# Designing an antibody Fv against E. coli antigen 43

Target, the CP4-44 prophage antigen 43 (Ag43) autotransporter of Escherichia coli: MEGKADNVVLENGGRLDVLTGHTATNTRVDDGGTLDVRNGGTATTVSMGNGGVLLADSGAAVSGTRSDGKAFSIGGGQADALMLEKAVHSR

Starting Fv, numbered sequentially along each chain: VH: EVQLVQSGGGLVKPGGSLRLSCAASGITGNNGEESWVRQAPGKGLEWVSVIFIGGVTGYADSVKGRFTISRDNSKNTLYLQMNSLRAEDTAVYYCARGDVDPETGDLTGYWGQGTLVTVSS VL: DIQMTQSPSSLSASVGDRVTITCRASQSIFHFLNWYQQKPGKAPKLLIYAASNLASGVPSRFSGSGSETEFTLTISSLHPDDFATYYCQQIGANLKFTFGQGTKVEIK

The predicted pose of the binder on its target:
Amino acid sequence: MEGKADNVVLENGGRLDVLTGHTATNTRVDDGGTLDVRNGGTATTVSMGNGGVLLADSGAAVSGTRSDGKAFSIGGGQADALMLEKAVHSR
Amino acid sequence: EVQLVQSGGGLVKPGGSLRLSCAASGITGNNGEESWVRQAPGKGLEWVSVIFIGGVTGYADSVKGRFTISRDNSKNTLYLQMNSLRAEDTAVYYCARGDVDPETGDLTGYWGQGTLVTVSS
Amino acid sequence: DIQMTQSPSSLSASVGDRVTITCRASQSIFHFLNWYQQKPGKAPKLLIYAASNLASGVPSRFSGSGSETEFTLTISSLHPDDFATYYCQQIGANLKFTFGQGTKVEIK
């Protein structure tokens, strides 16, 4: 099994690091949680809650829903420095 | 305007191969995933394969090991290489693409016109 | 694998009726569910994404609700243009996109 995570809820200091070549699916990032996606890592179906933190390297691929429920996509077609309200931090 | 134009279908014998193509025009860049969906005559929709923006792929169990999804970014073209074809692969194949507006988070879904693949002796 | 079950498989309704279609997932998919409409001989059309977001250009009589394992598509007042087959789809769980079996809405 190669670096896969599914159905993870991150809150209250919880942290998931998605390394190069690794994949996460169905990740909820609530208050106090951190999802950190490195260059070459992929996280799909990410649900960002208020107070959740998403960190994405320049070569990371991340998609999911913002805290308002609308969609976001990072890393495809050279997405801008997307501002997921308080949720996305570029390295 | 975004358009997905498909090609490459046809009649093939069991055990044969086909490559389906889905050329996109009018694209301004930001997508999360592209996929293939098929529909056998008189049946419902069946998901076949996906490729995510990072290049990670997923396959339905019924096609895994036989089908390969790929993308040529220089041509904005999605491919499905189908090997070891079986009668049950007979269907109309659609390509689909979701685009996200980075400002509003609105998702727009696009579909190709469908390409018939018939696998028959 | 995640199984997606729609209910009912078909229904007959009249113009103006309120129509409700349910989709159940065999495990939680948070809110990662889309609804599609398909007319004979045409490609599907996205109606609802992420359980409750109305796609661009879709009439407001369509709405979606639910989360985790149970989801509902509602048409508040059926129009002649709404006679079609409707599909739910879970998106991305375990790198798979699974469709429900469809619900055919027919004129009574």
């Amino acid at each position: 099994m190669e670096g896969k995570a599914d159905n993870v809820v991150l809150e209250n200091g919880g942290r998931l690091d998605v390394l190069t070549g690794h994949t996460a699916t169905n990740t909820r990032v609530d208050d106090g949680g951190t999802l950190d996606v490195r260059n070459g890592g992929t996280a799909t179906t990410v649900s960002m809650g208020n107070g959740g933190v998403l960190l994405a390297d320049s070569g990371a691929a991340v998609s999911g829903t913002r805290s308002d429920g609308k969609a976001f996509s990072i890393g495809g077609g050279q997405a801008d420095a997307l501002m997921l309200e308080k949720a996305v931090h570029s390295r | 305007e975004v358009q997905l134009v498909q090609s490459g279908g046809g009649l093939v014998k069991p055990g044969g191969s086909l490559r389906l193509s889905c050329a996109a025009s009018g694209i301004t860049g930001n997508n999360g995933e592209e996929s293939w969906v098929r529909q056998a005559p008189g049946k419902g929709l069946e998901w076949v394969s996906v490729i995510f923006i990072g290049g990670v792929t997923g396959y339905a169990d019924s096609v895994k090991g036989r089908f390969t999804i790929s993308r040529d970014n220089s041509k904005n073209t999605l491919y499905l290489q189908m090997n070891s074809l079986r009668a049950e692969d007979t269907a109309v194949y659609y390509c689909a693409r979701g685009d996200v507006d980075p400002e509003t988070g609105d998702l727009t879904g696009y579909w190709g016109q469908g390409t018939l693949v018939t696998v028959s002796s | 694998d995640i199984q997606m079950t729609q209910s009912p498989s078909s229904l007959s309704a009249s113009v103006g009726d309120r129509v409700t279609i349910t989709c159940r997932a065999s495990q939680s998919i948070f809110h990662f569910l889309n609804w599609y409409q398909q007319k004979p001989g045409k490609a599907p059309k996205l109606l609802i994404y992420a359980a409750s977001n109305l796609a661009s250009g879709v009439p407001s009589r369509f709405s979606g609700s639910g989360s985790e394992t149970e989801f509902t598509l509602t048409i508040s007042s059926l129009h002649p243009d709404d006679f079609a087959t409707y599909y739910c789809q879970q998106i991305g769980a375990n790198l798979k996109f699974t469709f429900g079996q469809g619900t055919k809405v027919e004129i009574k």

All structures and binding outcomes here are computer predictions, not measurements.

## Heavy F to S at position 52; light F to E at 30 and F to L at 32

These changes send predicted binding sharply downward from the baseline, the starting Fv. Heavy F52 originally rests on target T44, light F30 covers target N7 and N26 through R28, and light F32 covers target T45 through S47 and T65. The variant has no reliable placement, plausibly because smaller or charged side chains cannot replace those broad rings.

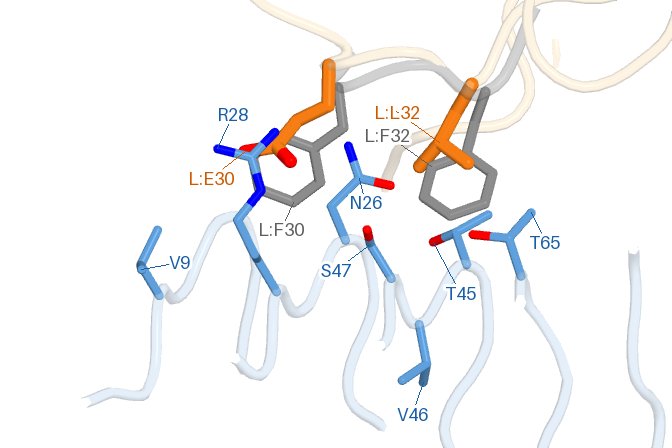
Light F to E at 30 and F to L at 32, overlaid on the earlier pose near target N26, R28 and T45, with old side chains gray, new ones orange and target residues blue. These views use one predicted model apiece and draw its polar contacts as dashes; the description keeps to bonds found in a majority of the models.

## Heavy E to Y at position 103; light F to Y at 32 and A to T at 93

This design is predicted to reduce affinity. Light Y32 hydrogen-bonds to target S47 and the T45 backbone, but gives up the old ring's packing on V46 and T65. Positions 103 and 93 stay peripheral, while heavy N31 and T104 lose backbone hydrogen bonds to the target. The new bonds apparently do not cover these losses.

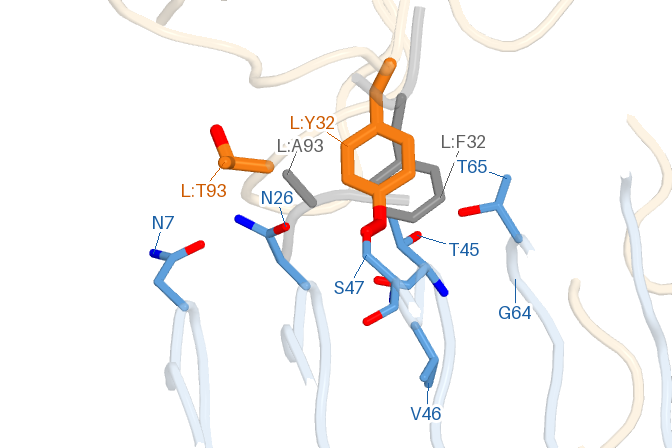
Light F to Y at 32 and A to T at 93 near target N26, T45 and S47.

## Light H to N at position 31 and F to Y at 32

The computed verdict is a badly impaired binder. Light H31 packs against target S47 and T65 and hydrogen-bonds to T65, whereas N31 only grazes S47. Light Y32 bonds to the target backbone at T27 and T45 but also leaves T65, so losing hold of that threonine may matter.

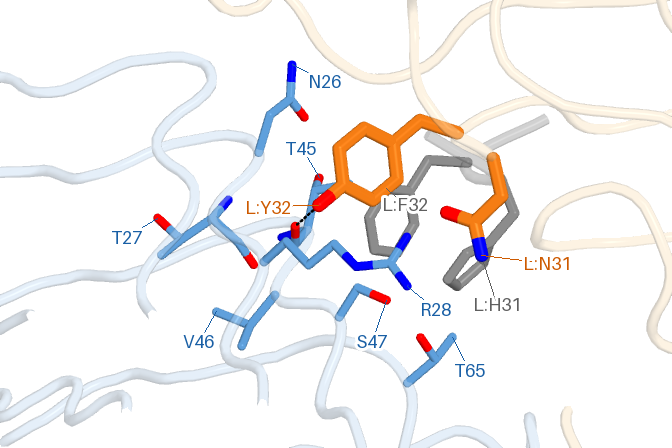
Light H to N at 31 and F to Y at 32 near target T45, S47 and T65.

## Heavy V to I at position 56; light H to N at 31 and F to Y at 32

With these changes, the complex is expected to form far less readily than the baseline's. Heavy V56 normally touches target T42. Lengthening it does not rescue the light-chain pair from the previous design, and the pose is now too uncertain to interpret.

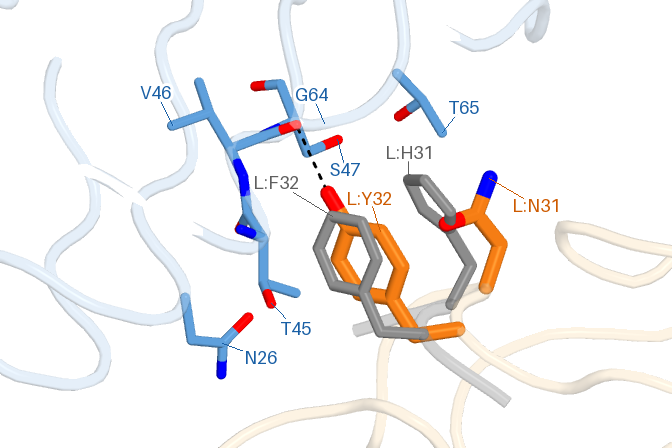
Light H to N at 31 and F to Y at 32 near target T45, V46 and T65.

## Heavy G to N at position 54 and V to E at 100

The modelled interaction is much weaker than the baseline's. Heavy N54 adds hydrogen bonds to target G41 and T42, but heavy V56 loses its T42 packing. Heavy E100 keeps valine's contacts with target A71 and F72 and hydrogen-bonds to S73. Shielding a carboxylate from water beside those nonpolar residues may cost more than the bonds repay.

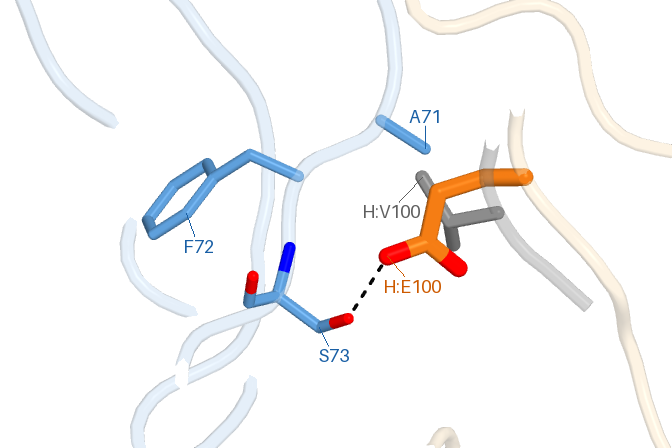
Heavy V to E at 100 beside target A71, F72 and S73.

## Heavy G to D at position 105; light N to D at 53 and A to I at 93

This sequence is predicted to bind far more loosely, with no dependable pose. In the baseline, heavy G105 pairs backbone to backbone with target A71, and light N53 bonds to the target G69 backbone. Aspartate could crowd the first site and cannot donate a side-chain hydrogen bond at the second. The effect of enlarging peripheral light A93 is unclear.

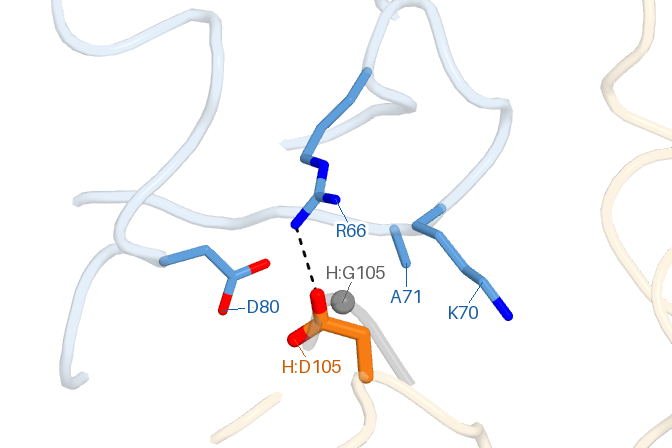
Heavy G to D at 105 near target R66, K70 and A71.

## Heavy G to N at position 29 and T to Q at 104; light N to W at 53

Predicted binding moves in neither direction, and the baseline stays. Light W53, also a hydrogen-bond donor, keeps the bond to target G69 and adds packing on G69 and K70. Heavy Q104 loses the backbone bond to target R66, and heavy N29 makes no lasting contact. Gains and losses may cancel.

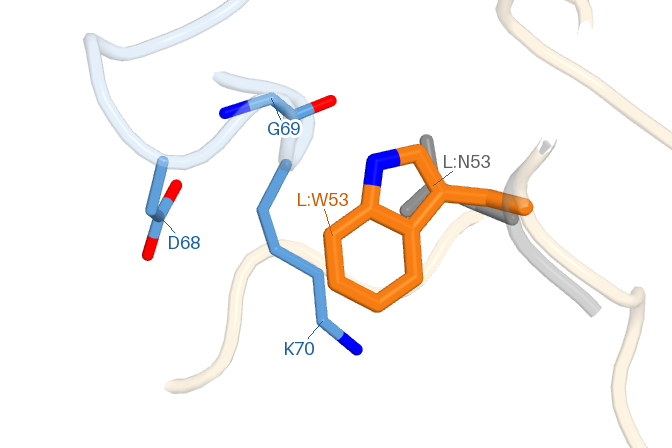
Light N to W at 53 beside target D68, G69 and K70.

## Heavy G to Q at position 105; light Y to Q at 49 and N to S at 53

This set is predicted to cut affinity steeply. Heavy Q105 touches target K70 and L82 but forfeits the backbone pairing with A71, while light Q49 and S53 fall out of contact. Heavy N31 and T104 also lose their backbone bonds, suggesting that the heavy loops no longer seat as closely.

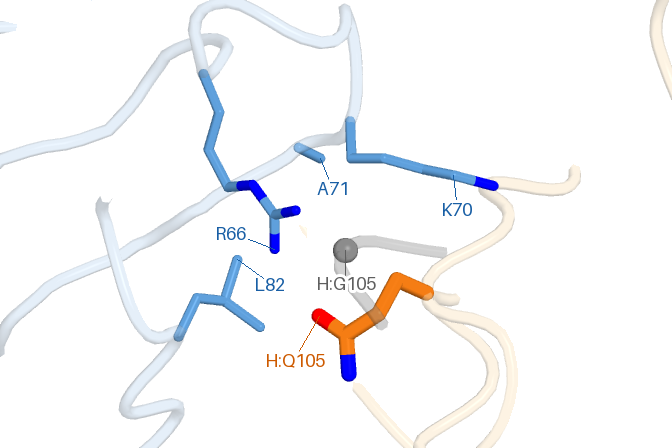
Heavy G to Q at 105 near target K70, A71 and L82.

## Heavy N to L at position 31, G to Y at 32 and I to V at 53

The computed verdict is an improved binder, which becomes the baseline. Where glycine only brushed target S73, heavy Y32 lays a ring against S63, G64 and A71. Heavy L31 keeps its bond to target S73, which uses the binder's backbone, and heavy V53 retains target G75 and G76 while releasing A61. The added ring is a plausible contributor, though it is not tested alone.

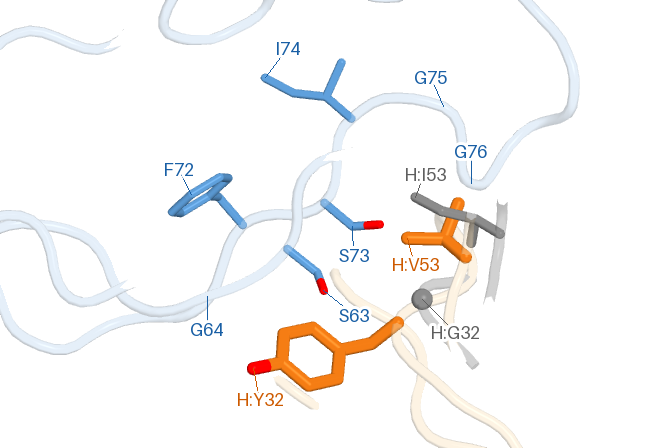
Heavy G to Y at 32 and I to V at 53 near target S63, G64 and G75.

## Heavy N to I at position 30 and F to W at 52; light A to S at 93

This complex is expected to form more readily, and all three changes carry forward. The larger ring of heavy W52 extends from target T44 onto T45, and the small hydroxyl of light S93 bonds to target D6. Heavy I30 gives up a hydrogen bond to target S73, but heavy Y32 gains target F72 and light F30 gains N7 and V9. Broader packing seems to outweigh the lost bond.

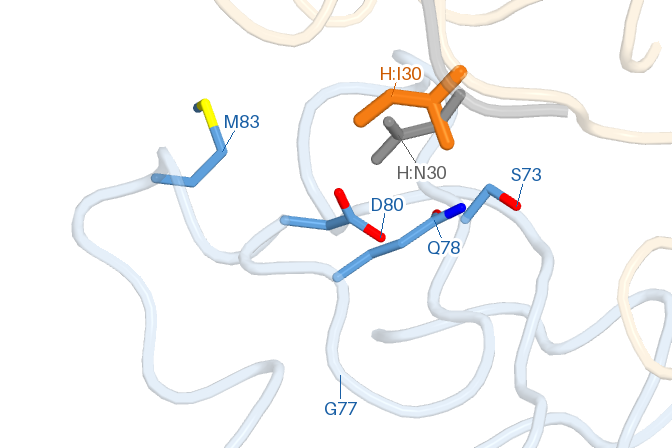
Heavy N to I at 30 near target S73, Q78 and M83.

## Heavy G to D at position 54; light N to S at 94

The modelled interaction falls far below the baseline's. Light N94 packs on target D6 and uses its backbone to bond to D6 and T25, whereas S94 holds no stable contact. Neither does heavy D54, where glycine skimmed target A61. Serine has the same backbone groups, so a change in loop shape or placement may be responsible.

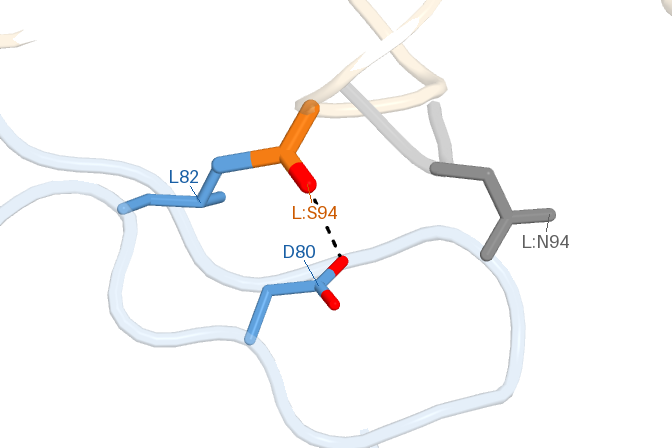
Light N to S at 94, with the old binder overlaid on the new pose near target D80 and L82.

## Heavy V to G at position 100; light Y to F at 49 and N to S at 53

This sequence is predicted to bind much more loosely, and its placement is uncertain. Glycine removes the heavy side chain that covers target A71 and F72, and light S53 may be too short to reach target G69. Light Y49 has only glancing contacts to lose.

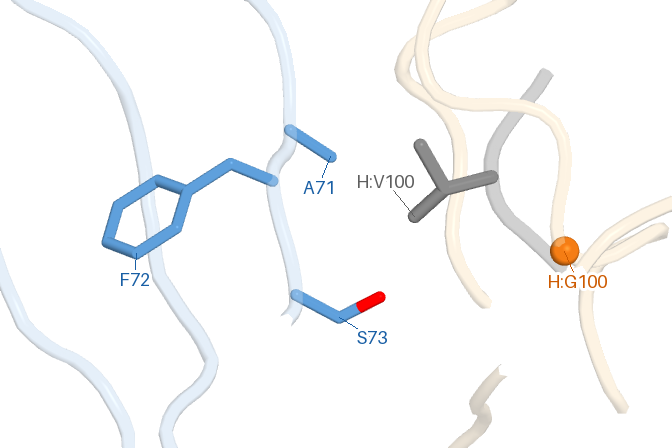
Heavy V to G at 100 beside target A71, F72 and S73.

## Heavy G to S at position 105; light A to K at 50 and N to R at 94

Predicted binding drops sharply, with no trustworthy pose. Even serine might disturb heavy G105's pairing with target A71. However, long, positive side chains also replace light A50, near target T65, and light N94, at target D6 and T25, so the cause stays open.

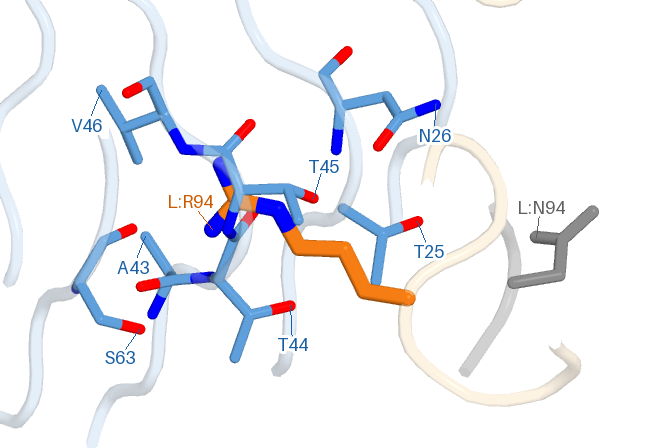
Light N to R at 94, overlaid on the earlier pose near target T25, N26 and T45.

## Heavy G to L at position 29 and V to I at 53

This pair is predicted to leave affinity about the same and is not kept. Heavy position 29 stays clear of the target, and heavy I53 touches target G75 just as valine does, so the extra carbon finds nothing new.

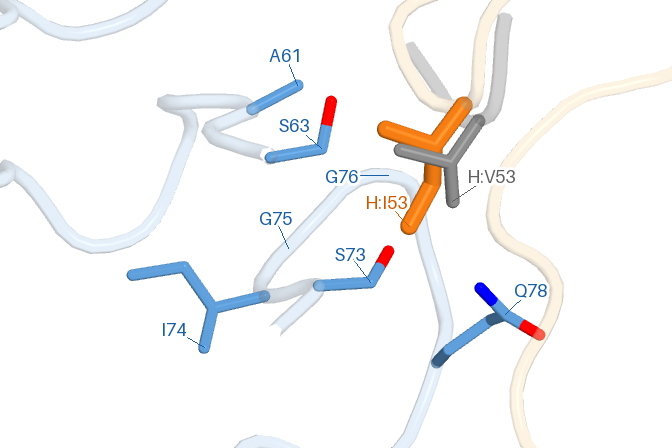
Heavy V to I at 53 near target A61, G75 and G76.

## Heavy G to L at position 29 and G to F at 98

The computed verdict is a better binder, and it becomes the baseline. Neither position steadily touches the target, yet heavy I30 and V100 gain target M83, and heavy W52 gains S63. Direct contacts do not explain this, though replacing flexible glycines may brace the loops. The previous design hints that F98 matters more, without isolating it.

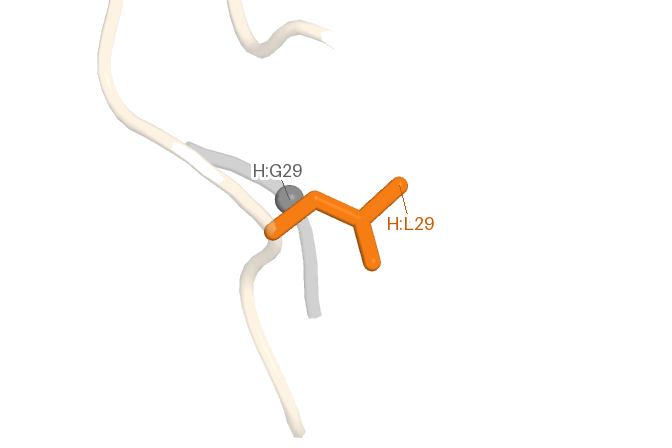
Heavy G to L at 29, with no target residue close enough to draw.

## Heavy W to L at position 52; light H to V at 31 and F to Y at 32

This complex is expected to form far less readily. The pose shifts, and all three positions leave the target: heavy 52 loses T44, T45 and S63, light 31 loses T65, and light 32 loses T45 through S47. Light F30 also loses packing. Altering these rings together probably removes support for the original orientation.

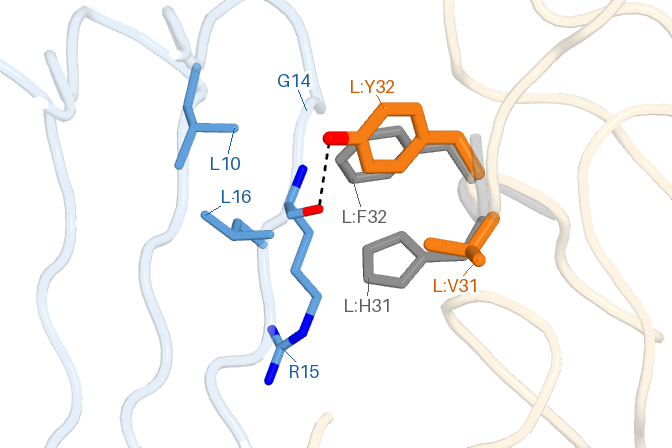
Light H to V at 31 and F to Y at 32, with the old binder overlaid on the new pose near target L10, R15 and L16.

## What the predictions favor for this target

The best design carries heavy L29, I30, L31, Y32, W52, V53 and F98 with light S93. It has a confidently modelled interface and is predicted to bind far better than the start.

Final sequence: VH: EVQLVQSGGGLVKPGGSLRLSCAASGITLILYEESWVRQAPGKGLEWVSVIWVGGVTGYADSVKGRFTISRDNSKNTLYLQMNSLRAEDTAVYYCARFDVDPETGDLTGYWGQGTLVTVSS VL: DIQMTQSPSSLSASVGDRVTITCRASQSIFHFLNWYQQKPGKAPKLLIYAASNLASGVPSRFSGSGSETEFTLTISSLHPDDFATYYCQQIGSNLKFTFGQGTKVEIK

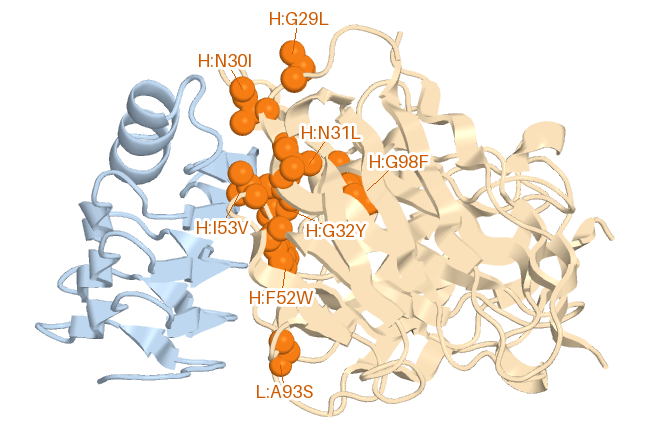
The final complex, with the target pale blue, the binder pale orange and changed side chains as orange spheres.

The predictions favor rings laid across the target's strands, which are rich in serine and threonine: light F30 around N26, light H31 on T65, light F32 on T45 through S47, heavy W52 on T44 and T45, and heavy Y32 on S63, G64 and F72. Nonpolar heavy V100 suits target A71 and F72, and joins heavy I30 and P102 against M83.

Polar anchors complete the fit. Heavy D106 and light E68 form salt bridges with target K70 and R28, light S93 and N94 engage target D6, and a donor at light 53 meets the target G69 backbone. Heavy L31 and G105 bond through their backbones to target S73 and A71.

The predictions disfavor replacing heavy G54 or G105, charging or removing the side chain at heavy 100, shrinking the rings, replacing light N94, or putting tyrosine at light 32. Because every design combines changes, these warnings reflect recurring patterns rather than isolated effects.